Designing a nanobody against the prolyl isomerase Pin4

The target is the peptidyl-prolyl cis-trans isomerase Pin4 from leotiomyceta: MGKDKKASGSGSGSKGGKDAGNKDAGKDAGKASKGAQSINVRHILCEKHGKKEEALAKIRDGADFGAVAREYSEDKARTGGSLGWKQKGTLDPEFEKVAFALETSSTSSPKIGEVKTQFGYHIIMVEGKK

The starting binder is a nanobody: EVQLVESGGGVVQPGGSLRLSCAASGFTFRRYSMYWYRQAAGIERELIASISDGGTPNYVDSVKGRFTISRDNSENTMYLQMNSLRAEDTGLYYCASTGSKGEEEPLAIAYWGQGTLVTVSS

In silico complex, binder last:
Amino acid sequence: MGKDKKASGSGSGSKGGKDAGNKDAGKDAGKASKGAQSINVRHILCEKHGKKEEALAKIRDGADFGAVAREYSEDKARTGGSLGWKQKGTLDPEFEKVAFALETSSTSSPKIGEVKTQFGYHIIMVEGKK
Amino acid sequence: EVQLVESGGGVVQPGGSLRLSCAASGFTFRRYSMYWYRQAAGIERELIASISDGGTPNYVDSVKGRFTISRDNSENTMYLQMNSLRAEDTGLYYCASTGSKGEEEPLAIAYWGQGTLVTVSS
């Protein structure tokens, strides 16, 4: 079971996966973490903190991640925030650290992480890993 | 065109020091985070340190306290001071950035240097 390291500090309930826990490195938690070399990832990017908080609130109220991204994201809005499949080592490292630690989920029931990068505030979800 | 050119690698004894430089051109250096990556033989390239546009450093645990990343925006140059070198620090050291291409693809690391070799041997 994963003890996730939600860098943003957003509360997160169950850490998905059918499997159970963690302590950063030094646990055997959830699968997704160590073996994956690529992720299918979406994000919502907002330059202003307040706009990101509005988007986050809608997601917490049950809105579809893709729909919120189309309304709020300042990157890839037309595709619901989709970045597609990305290999480890090809994206901003702070973004990757959060994204690769996330459990996979769907846009209708997203498991999200947050990070601030040089481009602004991100809300992130992962739809696949391989 | 964007160029990142590393220098300062070499052969040192364990416990020794080296200072790496990364000279950048072709983009507005001061606006972007810069990264040092290391690739040891048979291992995938790994991030070891980063420095934000405002100069805030970050390090992986294996180099904390031994390596210091810095930048000089007036010279478009990033540095990595490496102290207390160990055999496991041997590898090819790359600088990297999203650079100006990150404005259109904001998260992609678009630019890599050729690498400078560091060998720590007794």

The target site includes Pro93 and Phe95 in a helix, His43, Leu45, Leu83 and His122 on strands, and loop residues Asp75, Lys76, Lys88 to Asp92, Gln118 and Phe119. Numbering runs sequentially along each chain and follows no antibody scheme.

Nothing here is measured in a lab: both the structures and the effects come from computer prediction. Each step makes one substitution in the parent sequence, the best nanobody so far, and is compared with it.

What happens on changing isoleucine 109 to leucine, in CDR3?

Prediction: The variant is predicted to bind better and becomes the parent sequence. Both residues make a backbone hydrogen bond to target Thr90 and rest against Thr90 and Leu91. The binder shifts, bringing its Pro106 against target Leu45, which may account for the gain.

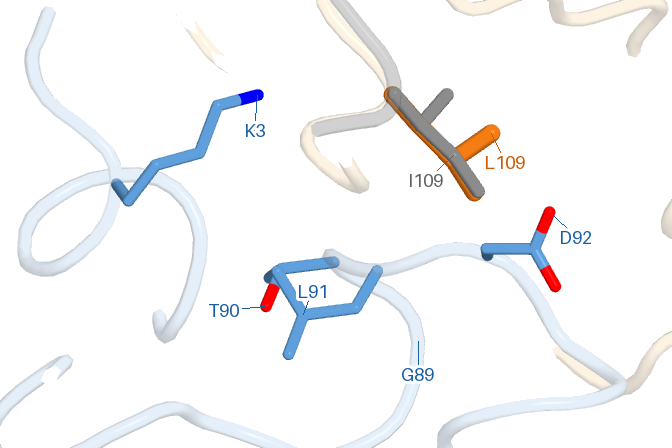
Isoleucine 109 (old, gray) to leucine (new, orange), with target Thr90, Leu91 and Asp92 in blue. Only one of the repeated predictions is pictured each time, with dashes for its possible hydrogen bonds; some don't hold up in repeat predictions, and the text doesn't count them.

What about its CDR3 neighbor, alanine 108 to proline?

Prediction: This is predicted to be severely damaging. Alanine only grazes target Thr90 and Leu91, yet with proline the binder cannot be placed reliably. The ring may distort a stretch whose flanking residues both hydrogen-bond to the target's backbone.

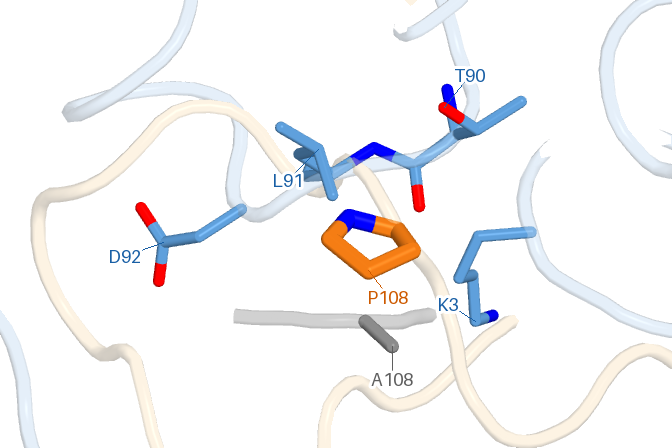
Alanine 108 to proline, overlaid on the parent's pose near target Thr90, Leu91 and Asp92.

How does serine 33 to leucine fare in CDR1?

Prediction: It is expected to hurt. A backbone hydrogen bond to target Gln118 gives way to simple packing, and binder Pro106 leaves target Leu45. The larger, nonpolar side chain probably fits poorly beside the glutamine.

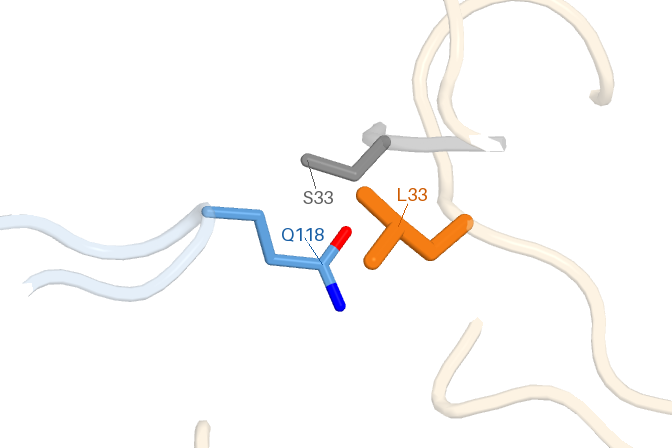
Serine 33 to leucine, beside target Gln118.

Back in CDR3, what is the effect of proline 106 to tyrosine?

Prediction: The nanobody is predicted to bind worse. Tyrosine meets the same target residues as proline: Leu45, Asp75 and Phe119. However, binder Leu107 trades target Leu91 for Phe119, suggesting that the bulky ring reseats the loop.

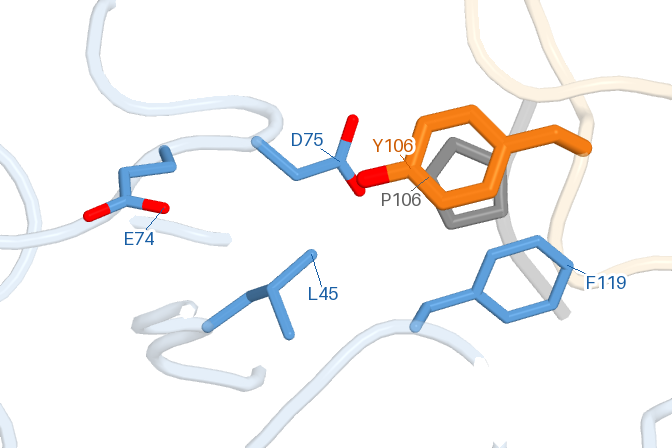
Proline 106 to tyrosine, with target Leu45, Asp75 and Phe119.

And proline 106 to alanine?

Prediction: This substitution is expected to hurt. Alanine keeps target Phe119 but loses Leu45 and Asp75. Proline's compact, rigid ring seems to suit this spot better than a lone methyl group.

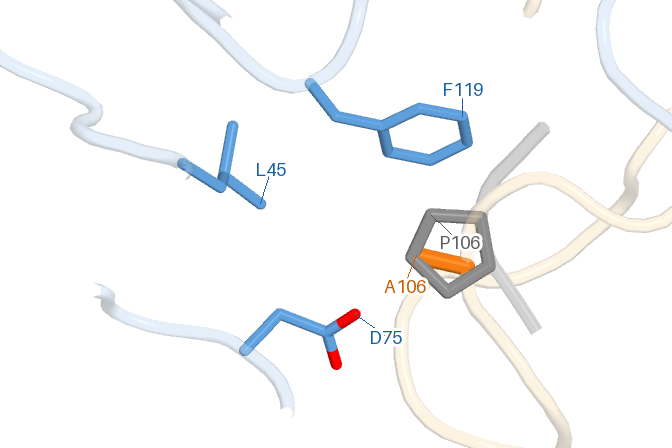
Proline 106 to alanine, with target Leu45, Asp75 and Phe119.

What does threonine 98 to valine do, near the start of CDR3?

Prediction: It is predicted to be damaging. Lacking a hydroxyl, valine loses the hydrogen bond to target Gln118, while keeping Phe119 and touching Asp92. Binder Pro106 also slips off target Leu45, and binder Leu107 exchanges target Leu91 for Phe119, so no single cause stands out.

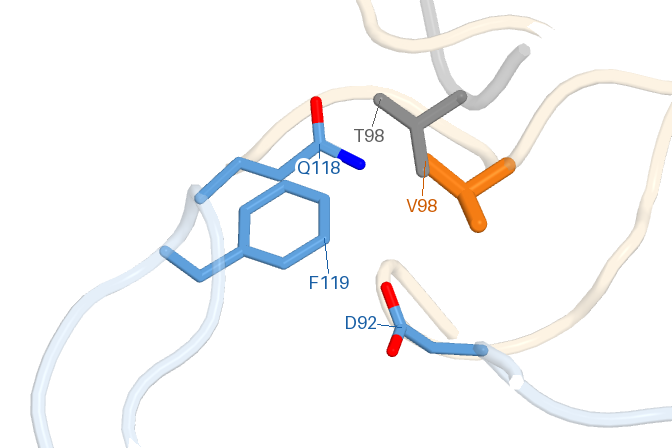
Threonine 98 to valine, among target Asp92, Gln118 and Phe119.

How about threonine 98 to proline?

Prediction: Proline is predicted to be advantageous and joins Leu109 in the parent sequence. It stays against target Phe119 and gives up the hydrogen bond to Gln118, but binder Ser33 gains one there. That replacement, perhaps with a stiffer loop base, may outweigh the packing that binder Leu107 and Leu109 lose with target Leu91 and Thr90, respectively.

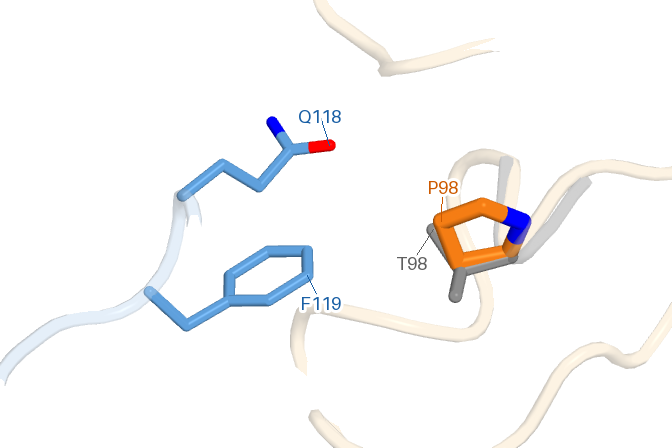
Threonine 98 to proline, beside target Gln118 and Phe119.

With Pro98 in the binder, how does alanine 108 to proline fare?

Prediction: The variant is predicted to bind far worse. Alanine's light touch on target Thr90 and Leu91 again gives way to a complex too uncertain to interpret. The repeat suggests that the CDR3 backbone cannot accommodate proline here.

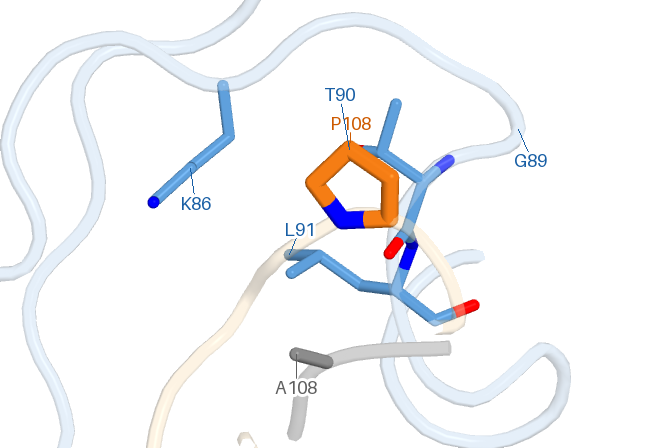
Alanine 108 to proline, overlaid on the parent's pose near target Gly89, Thr90 and Leu91.

What follows from leucine 107 to valine, in CDR3?

Prediction: It is expected to help, and the parent sequence now carries Val107 too. The backbone hydrogen bond to target Asp92 and the contact with Phe95 remain, while target Leu83 replaces His43 and His122 as a partner. Binder Leu109 also comes against target Asp92. The shorter, still hydrophobic side chain may let the loop settle more snugly.

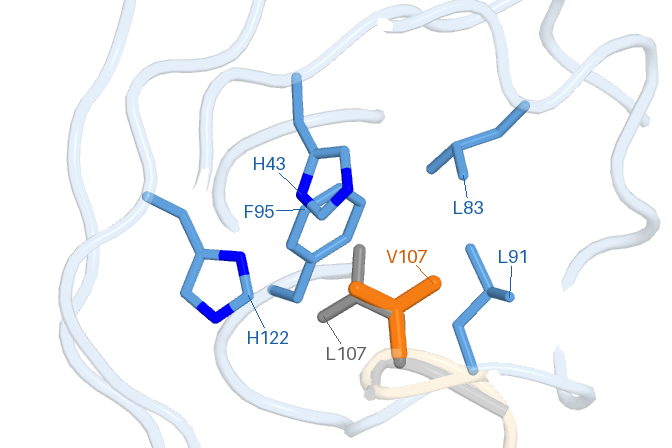
Leucine 107 to valine, among target His43, Leu83, Phe95 and His122.

Going smaller again, what about valine 107 to glycine?

Prediction: This is expected to hurt badly. Glycine has no side chain to offer target Leu83 and Phe95, and no dependable binding arrangement emerges. Lost hydrophobic packing and a looser backbone are both plausible causes.

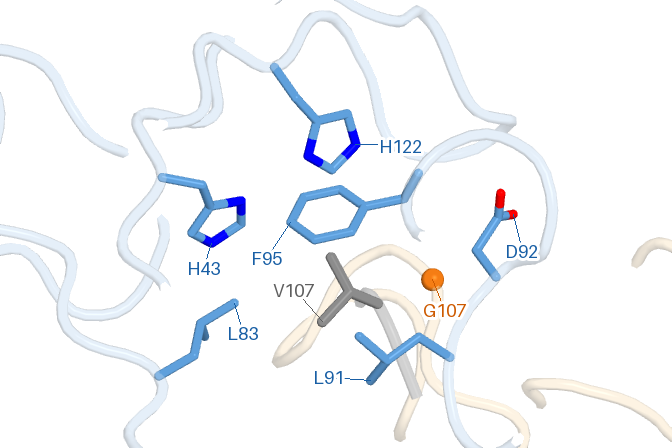
Valine 107 to glycine, overlaid on the parent's pose near target Leu83, Asp92 and Phe95.

Next to the binder's Val107, what does proline 106 to alanine do?

Prediction: It is again predicted to be damaging. Of target Leu45, Asp75 and Phe119, only Phe119 stays in contact. Binder Glu105 gains packing with target Lys76 and Leu83 and a salt bridge to Lys86, apparently without making up the loss.

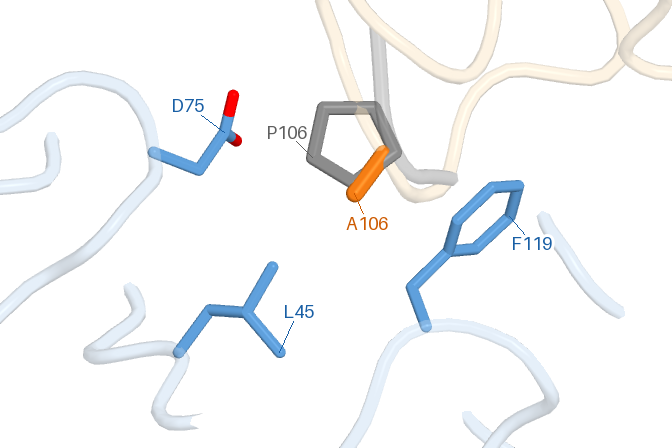
Proline 106 to alanine, beside target Leu45, Asp75 and Phe119.

Midway along CDR3, what comes of glycine 102 to valine?

Prediction: The nanobody is predicted to bind much worse. Valine presses against target Phe119, which glycine only skims, and binder Glu44 and Glu105 gain salt bridges to target Lys88 and Lys86. But binder Arg31 loses its backbone hydrogen bond to target Gln118, and binder Tyr32 and Val107 part from target Phe119 and Leu83, respectively. The added bulk seems to displace more valuable contacts.

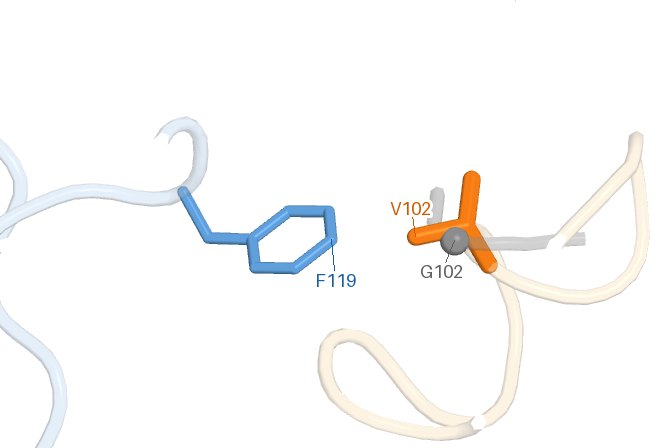
Glycine 102 to valine, beside target Phe119.

In CDR2, what is the effect of aspartate 53 to glutamate?

Prediction: It is predicted to be tolerated, with binding about the same, so the parent sequence stands. The charge is preserved, and neither side chain does more than brush target Gln118.

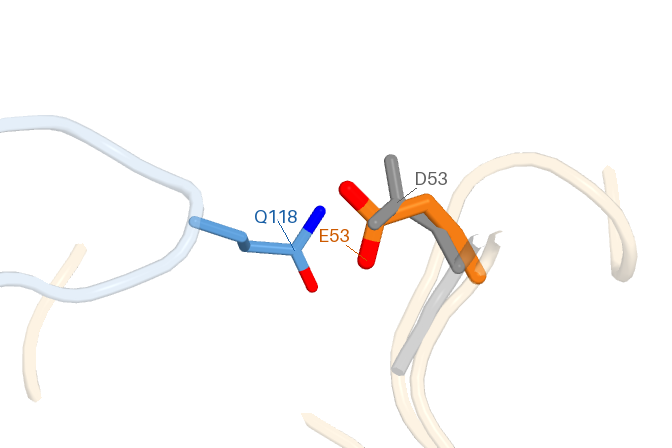
Aspartate 53 to glutamate, near target Gln118.

How does alanine 108 to arginine fare in CDR3?

Prediction: Binding is expected to be essentially unchanged, and alanine stays. Arginine likewise makes only glancing contact with target Thr90 and Leu91. Room for so large a residue supports the idea that proline's trouble here lies in the backbone.

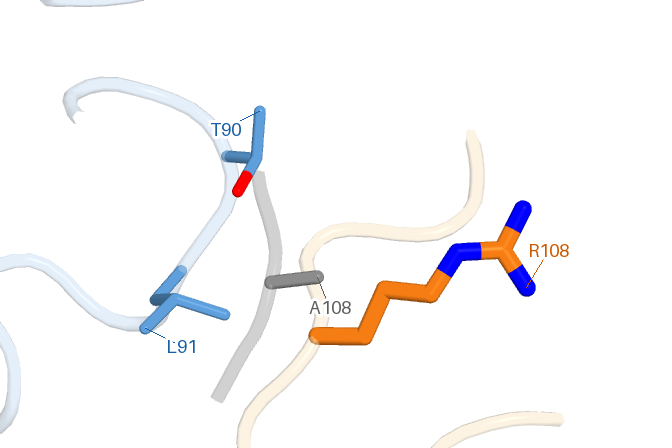
Alanine 108 to arginine, near target Thr90 and Leu91.

What happens with proline 106 to aspartate?

Prediction: This is predicted to be highly damaging, leaving the binder's placement uncertain. Proline lies against target Leu45, Asp75 and Phe119. A carboxylate there would probably be repelled by the aspartate and poorly solvated beside the hydrophobic pair.

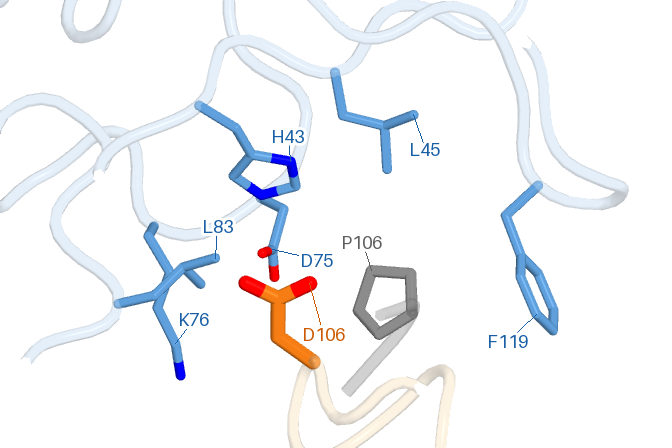
Proline 106 to aspartate, overlaid on the parent's pose near target Leu45, Asp75 and Phe119.

The best design combines threonine 98 to proline, leucine 107 to valine and isoleucine 109 to leucine. Its interface is confidently modelled, and it is predicted to bind far better than the start.

Its sequence is: EVQLVESGGGVVQPGGSLRLSCAASGFTFRRYSMYWYRQAAGIERELIASISDGGTPNYVDSVKGRFTISRDNSENTMYLQMNSLRAEDTGLYYCASPGSKGEEEPVALAYWGQGTLVTVSS

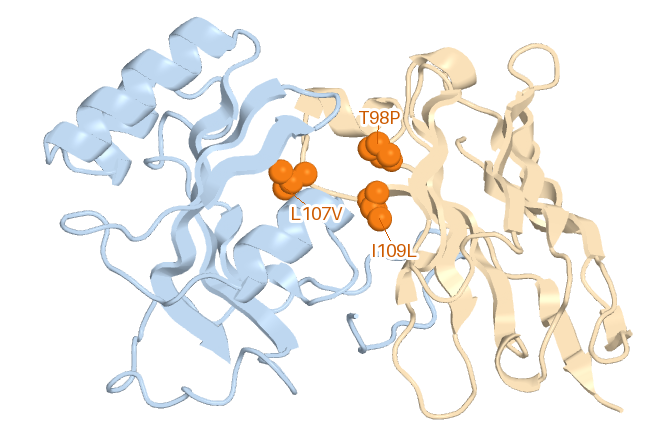
The final complex, with the target pale blue, the binder pale orange and the substituted side chains as orange spheres.

For this target, the predictions favor a CDR3 that pairs its backbone with target Asp92 and Thr90 through binder positions 107 and 109. Both suit aliphatic side chains: valine at 107 against target Leu83 and Phe95, and leucine at 109 against target Leu91, Asp92 and Pro93. Proline is the preferred residue among those tried at binder positions 98 and 106, both touching target Phe119.

Around this core, the models favor keeping the binder's small, polar Ser33 and the Arg31 backbone bonded to target Gln118. Binder Tyr32 meets target Phe119, binder Tyr35 and Leu47 cover target Pro93, and binder Glu105 pairs with target Lys76, though no step varies these residues. The predictions argue against proline at binder position 108, glycine at 107, bulk at 33 or 102, and replacing Pro106, especially with an acidic residue.